# Designing a minibinder against a DUF1854 domain-containing protein

The binder covers a surface of strands and loops on a DUF1854 domain-containing protein from Betaproteobacteria, where aromatic and aliphatic side chains lie among polar and charged ones. The binder itself is a helical miniprotein of 68 residues.

Target sequence: MQGYTISKNNNGTIKAEDAHGNIFDNIRITRAFPISDPENGFSIVDSDGHELVWFESISELTPYEQSLVRDTLSQIEFIPVIQQITGINTFSLPSLWDIQTDRGPTRLKLKSEQDIRRISDVALLITDADGIQYLMKNRKTIDKQSKKILDRFL

Starting binder: MTVEEVKEALEELKDQPPYIIEYLLDNISEEIKRSKEAKEQILKKAGEVYSKNPEQKRVLKRIKEILQ

A model of the two together, with the target as the first chain:
Amino acid sequence: MQGYTISKNNNGTIKAEDAHGNIFDNIRITRAFPISDPENGFSIVDSDGHELVWFESISELTPYEQSLVRDTLSQIEFIPVIQQITGINTFSLPSLWDIQTDRGPTRLKLKSEQDIRRISDVALLITDADGIQYLMKNRKTIDKQSKKILDRFL
Amino acid sequence: MTVEEVKEALEELKDQPPYIIEYLLDNISEEIKRSKEAKEQILKKAGEVYSKNPEQKRVLKRIKEILQ
């Protein structure tokens, strides 16, 4: 990996070391296409946001480093996915939705219809009043209750 | 989605994590994929939006692959 190695610090953060022995603490790992091409295209980014190294395939890493990359990405890479809208306090904005997500139940406060963005014919990106983003993967396949609530704001 | 809606979505999603764009691209209609003019319009817009840094250029390359 271009002379870089990565490892985990005692406090759980990730560090990189280059071939000259320089240490970069608190690095981030990103994947270019985690859905369509999950094994290819990774970037290691320093704490200032600069890309330290790009590598084409996870196979370029040692088995230890591969496990570290997979574990790190599994925890932080994806935004929460809405599975169900279970309740609503009012159809007037601002509206408070009770939702089930892949991260558990929570409440979404919708302040404006413009905070619901269409990614495609079926996928939506919804930003709550606190700036937290949620993904609706396919609005056409959700349960009838969720669809009835959602359709009032589309 | 219409060609104009796809072009608008490309602009609106440029600051999102790159994987979000995959949800747009997975849902481009076959009618658009079969139209040379539609693909050219989408690729032109993508080139305007995704050209400033290496991450954006990788997204642009992926868009070109999907539309081929």

All structures and binding effects here are model predictions, and experiments might show something different.

## Round 1: Tyr19 to Trp and Arg58 to Asn

The binder's Tyr19, in helix 2, rests against the target's Pro34, Ile35 and Phe78 and hydrogen-bonds to the backbone of Ile79. Its Arg58, in helix 5, forms a salt bridge with the target's Glu51 and lies against Trp54.

Together the mutations are predicted to weaken binding greatly. No reliable pose emerges, so the new contacts are unknown. Tryptophan lacks tyrosine's hydroxyl and asparagine cannot form a salt bridge, so either could be responsible.

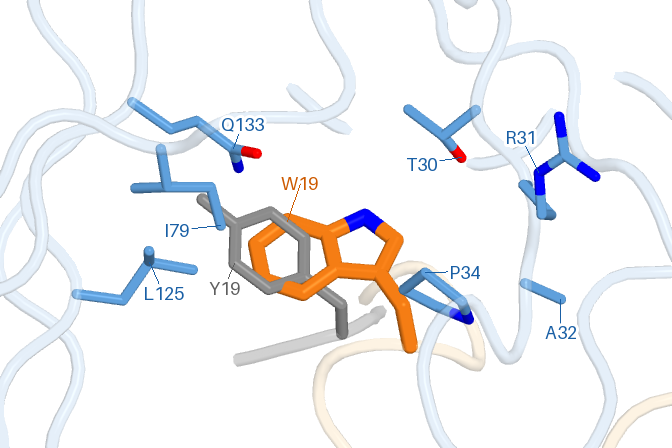
Tyr19 to Trp near the target's Pro34, Ile79 and Leu125, with the old side chain gray, the new one orange and target residues blue. In every panel, a dashed line is a polar contact in that particular model; some don't hold up in repeat predictions, and the text doesn't count them.

## Round 2: Tyr19 to Gly

This mutation removes the binder ring that lies against the target's Pro34, Ile35 and Phe78 and bonds to Ile79.

It is predicted to weaken binding, and the placement of the binder is again uncertain. The lost ring contacts probably matter, though glycine may also loosen the helix.

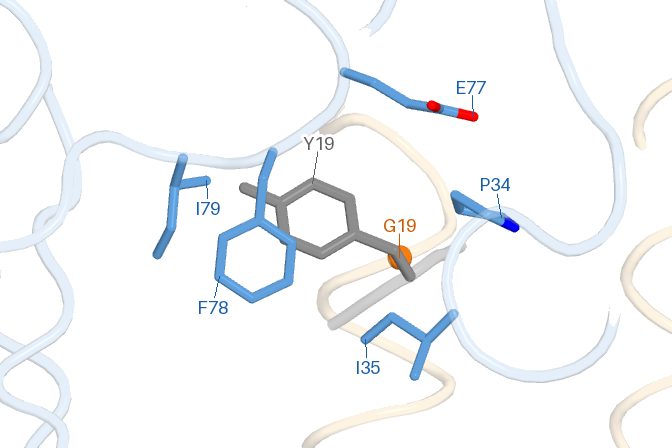
Tyr19 to Gly beside the target's Pro34, Ile35, Phe78 and Ile79.

## Round 3: Pro18 to Arg and Arg58 to Tyr

The binder's Pro18, in helix 2, only grazes the target's Ala32, while Arg58 meets Glu51 and Trp54.

The pair is predicted to weaken binding. With no trustworthy pose, the cost cannot be divided between replacing a rigid proline with a long, charged residue and introducing tyrosine in helix 5.

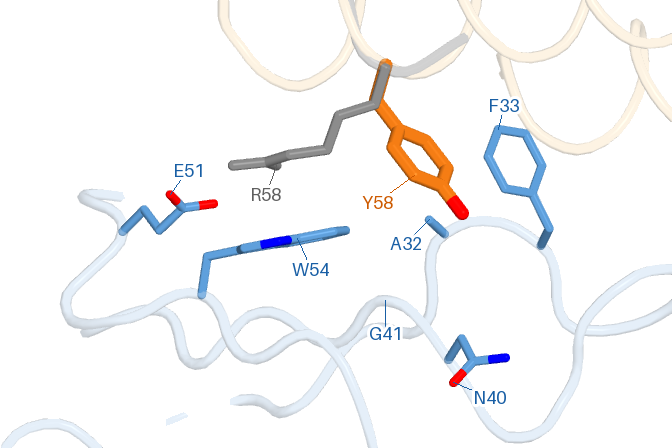
Arg58 to Tyr, laid onto the earlier design's pose, near the target's Phe33, Glu51 and Trp54.

## Round 4: Gln16 to Met and Tyr19 to Trp

The binder's Gln16, in a loop, touches the target's Leu125 and hydrogen-bonds to Gln133. Tyr19 sits by Pro34, Ile35, Phe78 and Ile79.

Predicted binding weakens, and no dependable pose results. Both mutations alter hydrogen-bonding side chains, which may explain the loss. The starting design remains the running best.

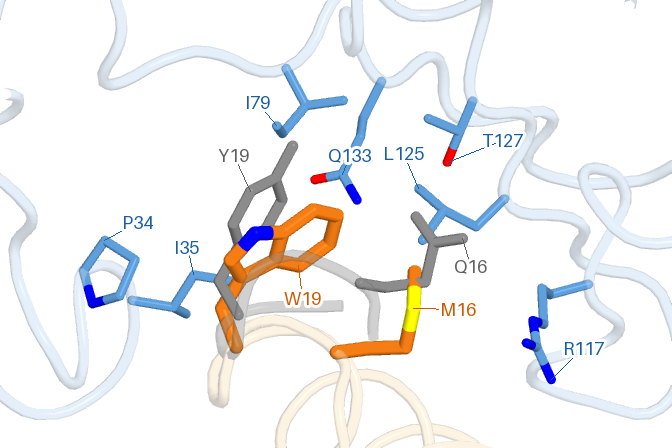
Tyr19 to Trp and Gln16 to Met, with the target's Pro34, Ile79, Leu125 and Gln133.

## Round 5: Tyr23 to Met and Leu24 to Asp

In binder helix 2, Tyr23 contacts the target's Ile35, Leu135 and Lys137, and Leu24 contacts Ile119.

These mutations are predicted to weaken binding sharply, leaving the pose unresolved. A carboxylate beside the nonpolar Ile119 is a plausible cause, but the loss of the tyrosine ring could contribute too.

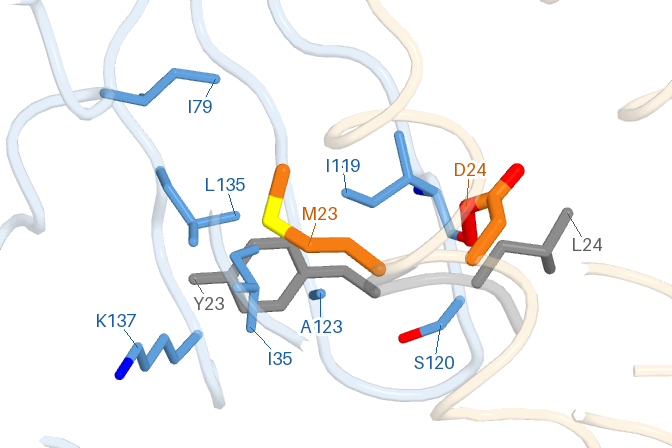
Tyr23 to Met and Leu24 to Asp near the target's Ile35, Ile119, Leu135 and Lys137.

## Round 6: Arg58 to Phe and Val59 to Ile

The binder's Arg58 pairs with the target's Glu51 and leans on Trp54. Its neighbor Val59 just reaches the target's Phe33.

The combination is predicted to strengthen binding greatly and becomes the running best. Phe58 settles against the target's Ala32, Phe33, Asn40, Gly41 and Trp54, and Ile59 sits against Phe33. The binder's Tyr19 gains a backbone hydrogen bond with Ala32, although it and Tyr23 lose Ile35. Covering this aromatic patch seems to outweigh the salt bridge, but neither mutation is tested alone.

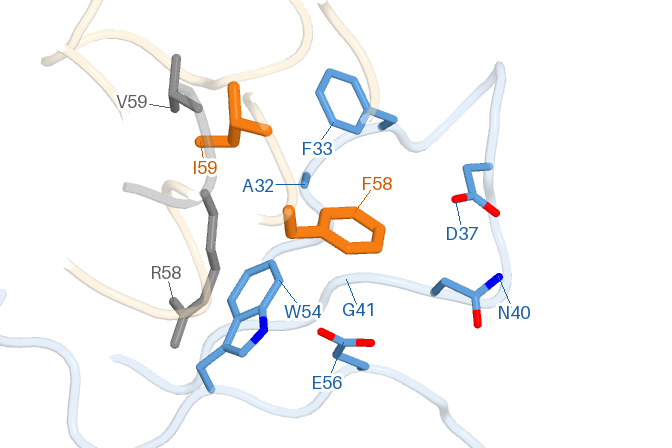
Arg58 to Phe and Val59 to Ile against the target's Ala32, Phe33, Gly41 and Trp54.

## Round 7: Leu13 to Gln and Tyr19 to Glu

The binder's Leu13, in helix 1, brushes the target's Arg117 and Ile119. Tyr19 now contacts Phe33, Pro34 and Phe78 and bonds to the backbones of Ala32 and Ile79.

A large weakening of binding is predicted. The pose shifts, with Gln13 hydrogen-bonding to the target's Arg117 and Glu19 to the backbones of Ile35 and Ser36. The binder's Met1 loses its contacts with Ser120 and Asp121, and Gln16 leaves Leu125. The new polar bonds apparently cannot replace the arrangement around the tyrosine.

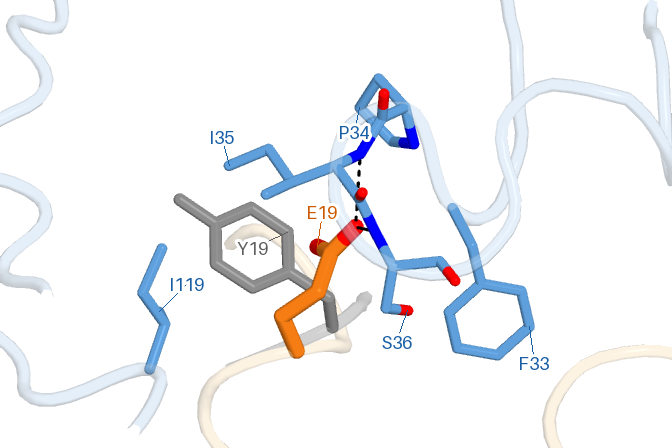
Tyr19 to Glu, with the old binder laid onto the new pose, near the target's Phe33, Ile35 and Ser36.

## Round 8: Glu55 to Phe

The binder's Glu55, in helix 5, touches the target's Trp54 and lies close to the similarly charged Glu51.

This mutation is predicted to strengthen binding and joins the running best. Phe55 spreads across the target's Thr30, Arg31, Ala32, Gly41, Phe42, Ser43 and Trp54, and the binder's Pro54 also meets that tryptophan. The gain likely comes from both removing repulsion and covering the strand surface with a flat ring.

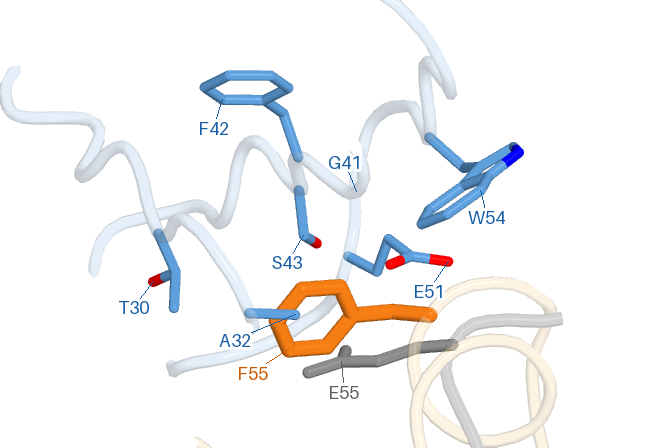
Glu55 to Phe among the target's Thr30, Phe42, Ser43, Glu51 and Trp54.

## Round 9: Pro18 to Glu and Phe55 to His

The binder's Pro18 rests on the target's Ala32, and Phe55 covers the patch formed by Thr30 to Ala32, Gly41 to Ser43 and Trp54.

The two mutations are predicted to weaken binding. Glu18 touches the target's Ala32 and Phe33. His55 hydrogen-bonds to Glu51 and keeps Trp54 but leaves the rest of the patch. That retreat is a likely cost, though Glu18 may share in it.

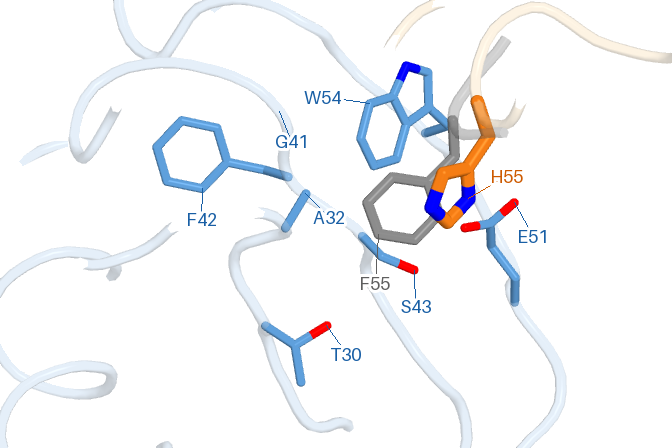
Phe55 to His near the target's Thr30, Phe42, Glu51 and Trp54.

## Round 10: Met1 to Asn and Glu22 to Phe

The binder's Met1 touches the target's Ser120 and makes a backbone hydrogen bond to Asp121. Glu22, in helix 2, lies against Phe33 and hydrogen-bonds to Ser36.

Here predicted binding weakens substantially. Asn1 only skims Asp121, and Phe22 keeps Phe33 but loses the bond to Ser36. The binder's Tyr19 also loses Ala32 and Phe33. This loop of the target may need a polar partner, although the two mutations are not separated.

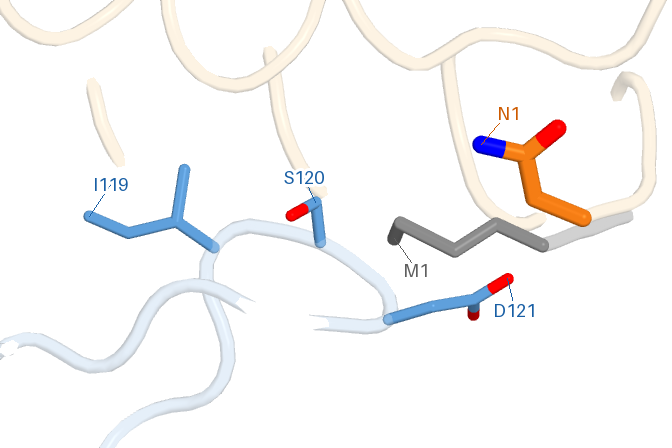
Met1 to Asn beside the target's Ile119, Ser120 and Asp121.

## Round 11: Phe55 to Ile

The binder's Phe55, which spans the target's strands beside Trp54, is the only residue changed.

Isoleucine is predicted to weaken binding. It touches just Glu51 and Trp54 on the target. The binder's Glu12 loses a salt bridge with Arg117, while Lys61 gains one with Glu56. Being nonpolar appears insufficient here, probably because a branched side chain covers the surface less well than a ring.

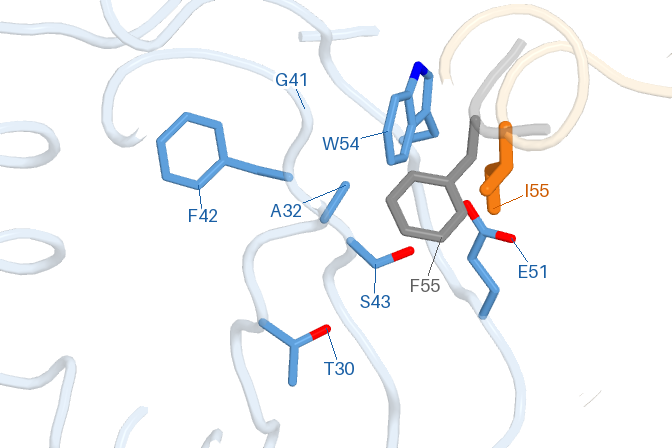
Phe55 to Ile near the target's Ala32, Phe42, Glu51 and Trp54.

## Round 12: Phe55 to Ile and Phe58 to Lys

Both binder rings touch the target's Ala32, Gly41 and Trp54, with Phe55 extending toward Thr30 and Phe58 toward Phe33 and Asn40.

Replacing both is predicted to weaken binding severely. Ile55 now reaches much of the strand patch, though not Gly41 or Phe42. Lys58 forms a salt bridge with the target's Glu56 but loses Asn40 and Gly41. The drop exceeds that for Ile55 alone, suggesting that the salt bridge is a poor trade for Phe58.

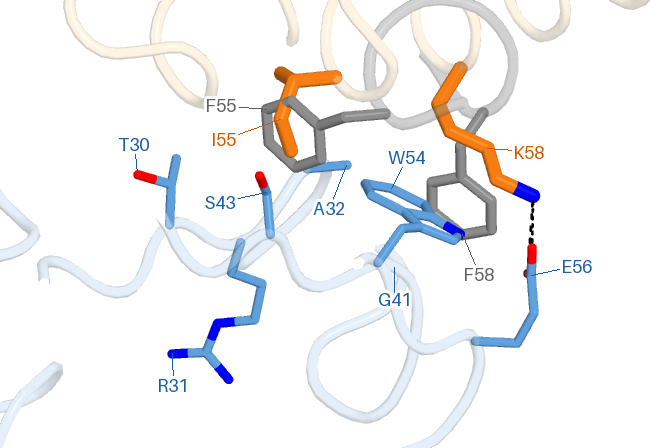
Phe55 to Ile and Phe58 to Lys with the target's Ala32, Gly41, Trp54 and Glu56.

## Round 13: Arg62 to Val

The binder's Arg62, in helix 5, lies against the target's Phe33.

Valine is predicted to weaken binding greatly. It still touches Phe33, so the contacts do not explain the result. Arginine's length, charge or greater preference for helices might matter.

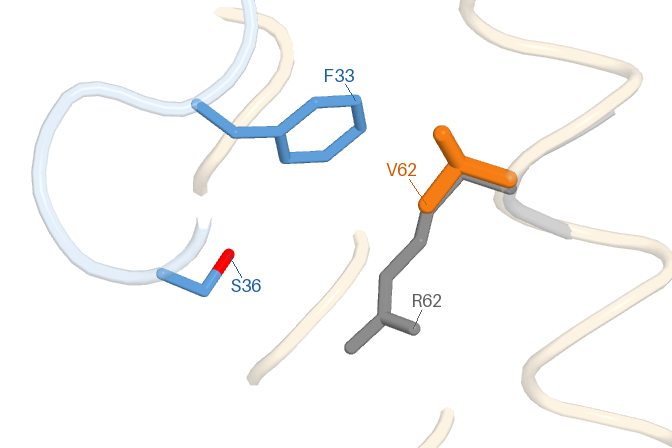
Arg62 to Val near the target's Phe33 and Ser36.

## Round 14: Ile20 to Leu and Pro54 to Ala

The binder's Ile20, in helix 2, contacts the target's Ile79. The binder's Pro54, in helix 5, contacts the target's Trp54.

This pair is predicted to strengthen binding and is carried forward as the running best. Leu20 nestles among the target's Ile119, Leu125 and Leu135. Ala54 keeps Trp54 and adds a backbone hydrogen bond to Glu51, plausibly through the amide hydrogen that proline lacks. The binder's Glu5 gains a salt bridge with Arg118, while Tyr19 loses its bond with Ala32. Either mutation could account for the benefit.

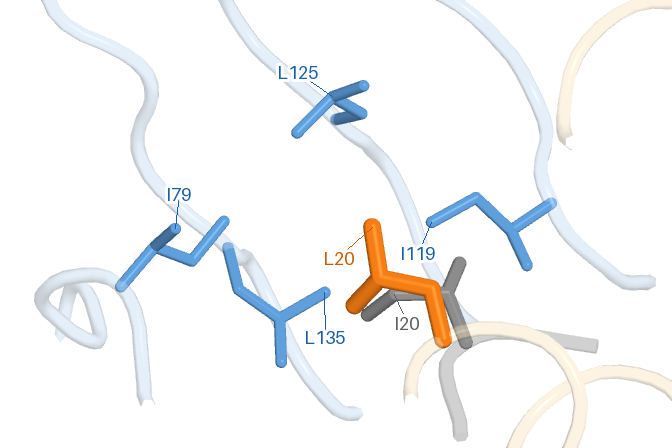
Ile20 to Leu among the target's Ile79, Ile119, Leu125 and Leu135.

## Round 15: Ile21 to Leu and Phe58 to Glu

The binder's Ile21, in helix 2, touches the target's Phe33. Phe58 covers Ala32, Phe33, Asn40, Gly41, Trp54 and Glu56.

The prediction is for weaker binding. Leu21 makes no lasting contact with the target, and Glu58 retains only Trp54. Both lose Phe33, and a negative charge near the target's Glu56 may add to the cost.

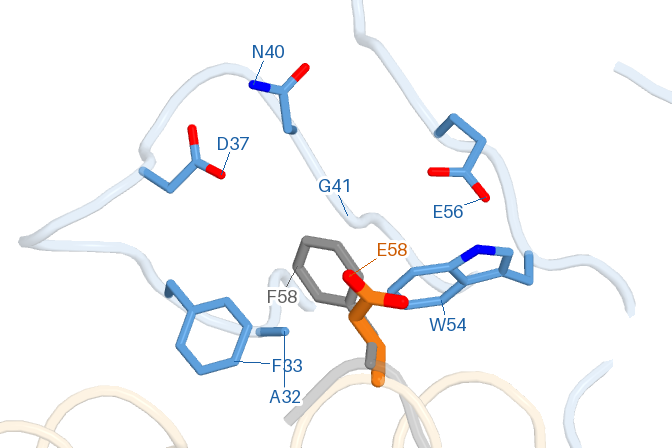
Phe58 to Glu near the target's Phe33, Asn40, Trp54 and Glu56.

## Round 16: Met1 to Gln and Ala54 to Ser

The binder's Met1 touches the target's Ser120 and Asp121, with a backbone bond to the latter. Ala54 bonds through its backbone to Glu51 and rests on the target's Trp54.

Predicted binding is essentially unchanged, and the running best stands. Ser54 preserves alanine's contacts, while Gln1 scarcely reaches Asp121. Met1 therefore seems dispensable, which tentatively points to Glu22 to Phe as the costlier mutation in round 10.

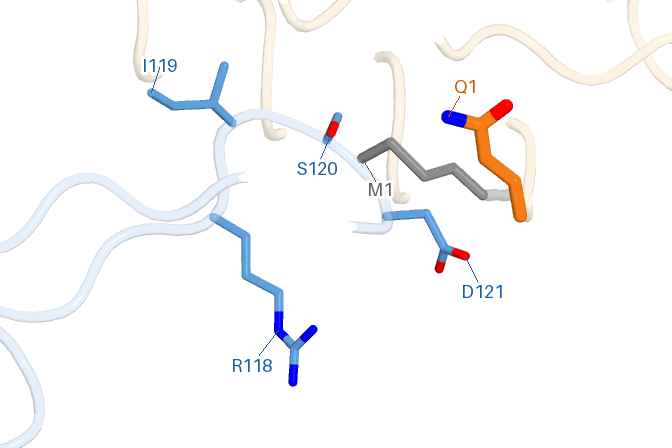
Met1 to Gln beside the target's Arg118, Ser120 and Asp121.

## The resulting design

The best design overall comes from round 14 and carries Ile20 to Leu, Pro54 to Ala, Glu55 to Phe, Arg58 to Phe and Val59 to Ile. It is predicted to bind far more strongly than the starting design, with a confidently modelled interface.

Final binder: MTVEEVKEALEELKDQPPYLIEYLLDNISEEIKRSKEAKEQILKKAGEVYSKNAFQKFILKRIKEILQ

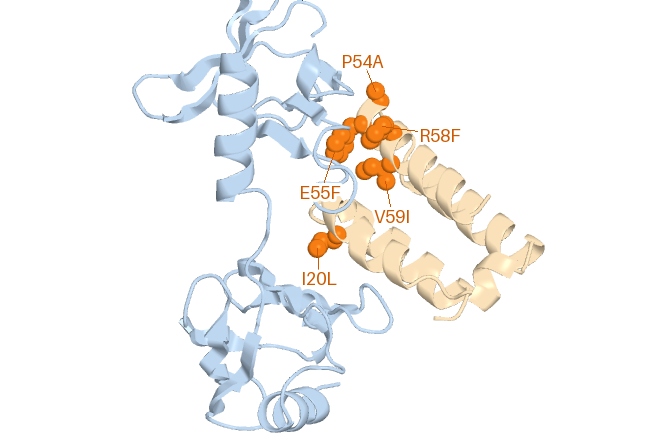
The whole final complex, with the target pale blue, the binder pale orange and the side chains that differ from the start as orange spheres.

## What this target wants from a binder

The predictions favor phenylalanine at binder positions 55 and 58, covering the target's surface around Ala32, Phe33, Gly41 and Trp54, with Ile59 alongside. The evidence is most direct at 55. Designs with charged residues at either position fare worse, even when a salt bridge forms.

In binder helix 2, the predictions favor Tyr19 by the target's Pro34, Phe78 and Ile79, as every variant replacing it loses ground. They also support Leu20, Tyr23 and Leu24 over the aliphatic surface around Ile119 and Leu135, and a polar Glu22 facing Ser36, though these inferences rest on paired mutations. Arg62 is worth keeping despite its unexplained role.

Binder position 1 appears tolerant, and position 54 accepts alanine or serine, both able to make the backbone bond to the target's Glu51. The main things to avoid are an acidic side chain facing the target's Glu51, Glu56 or Ile119, and trading broad aromatic contact for an isolated polar bond.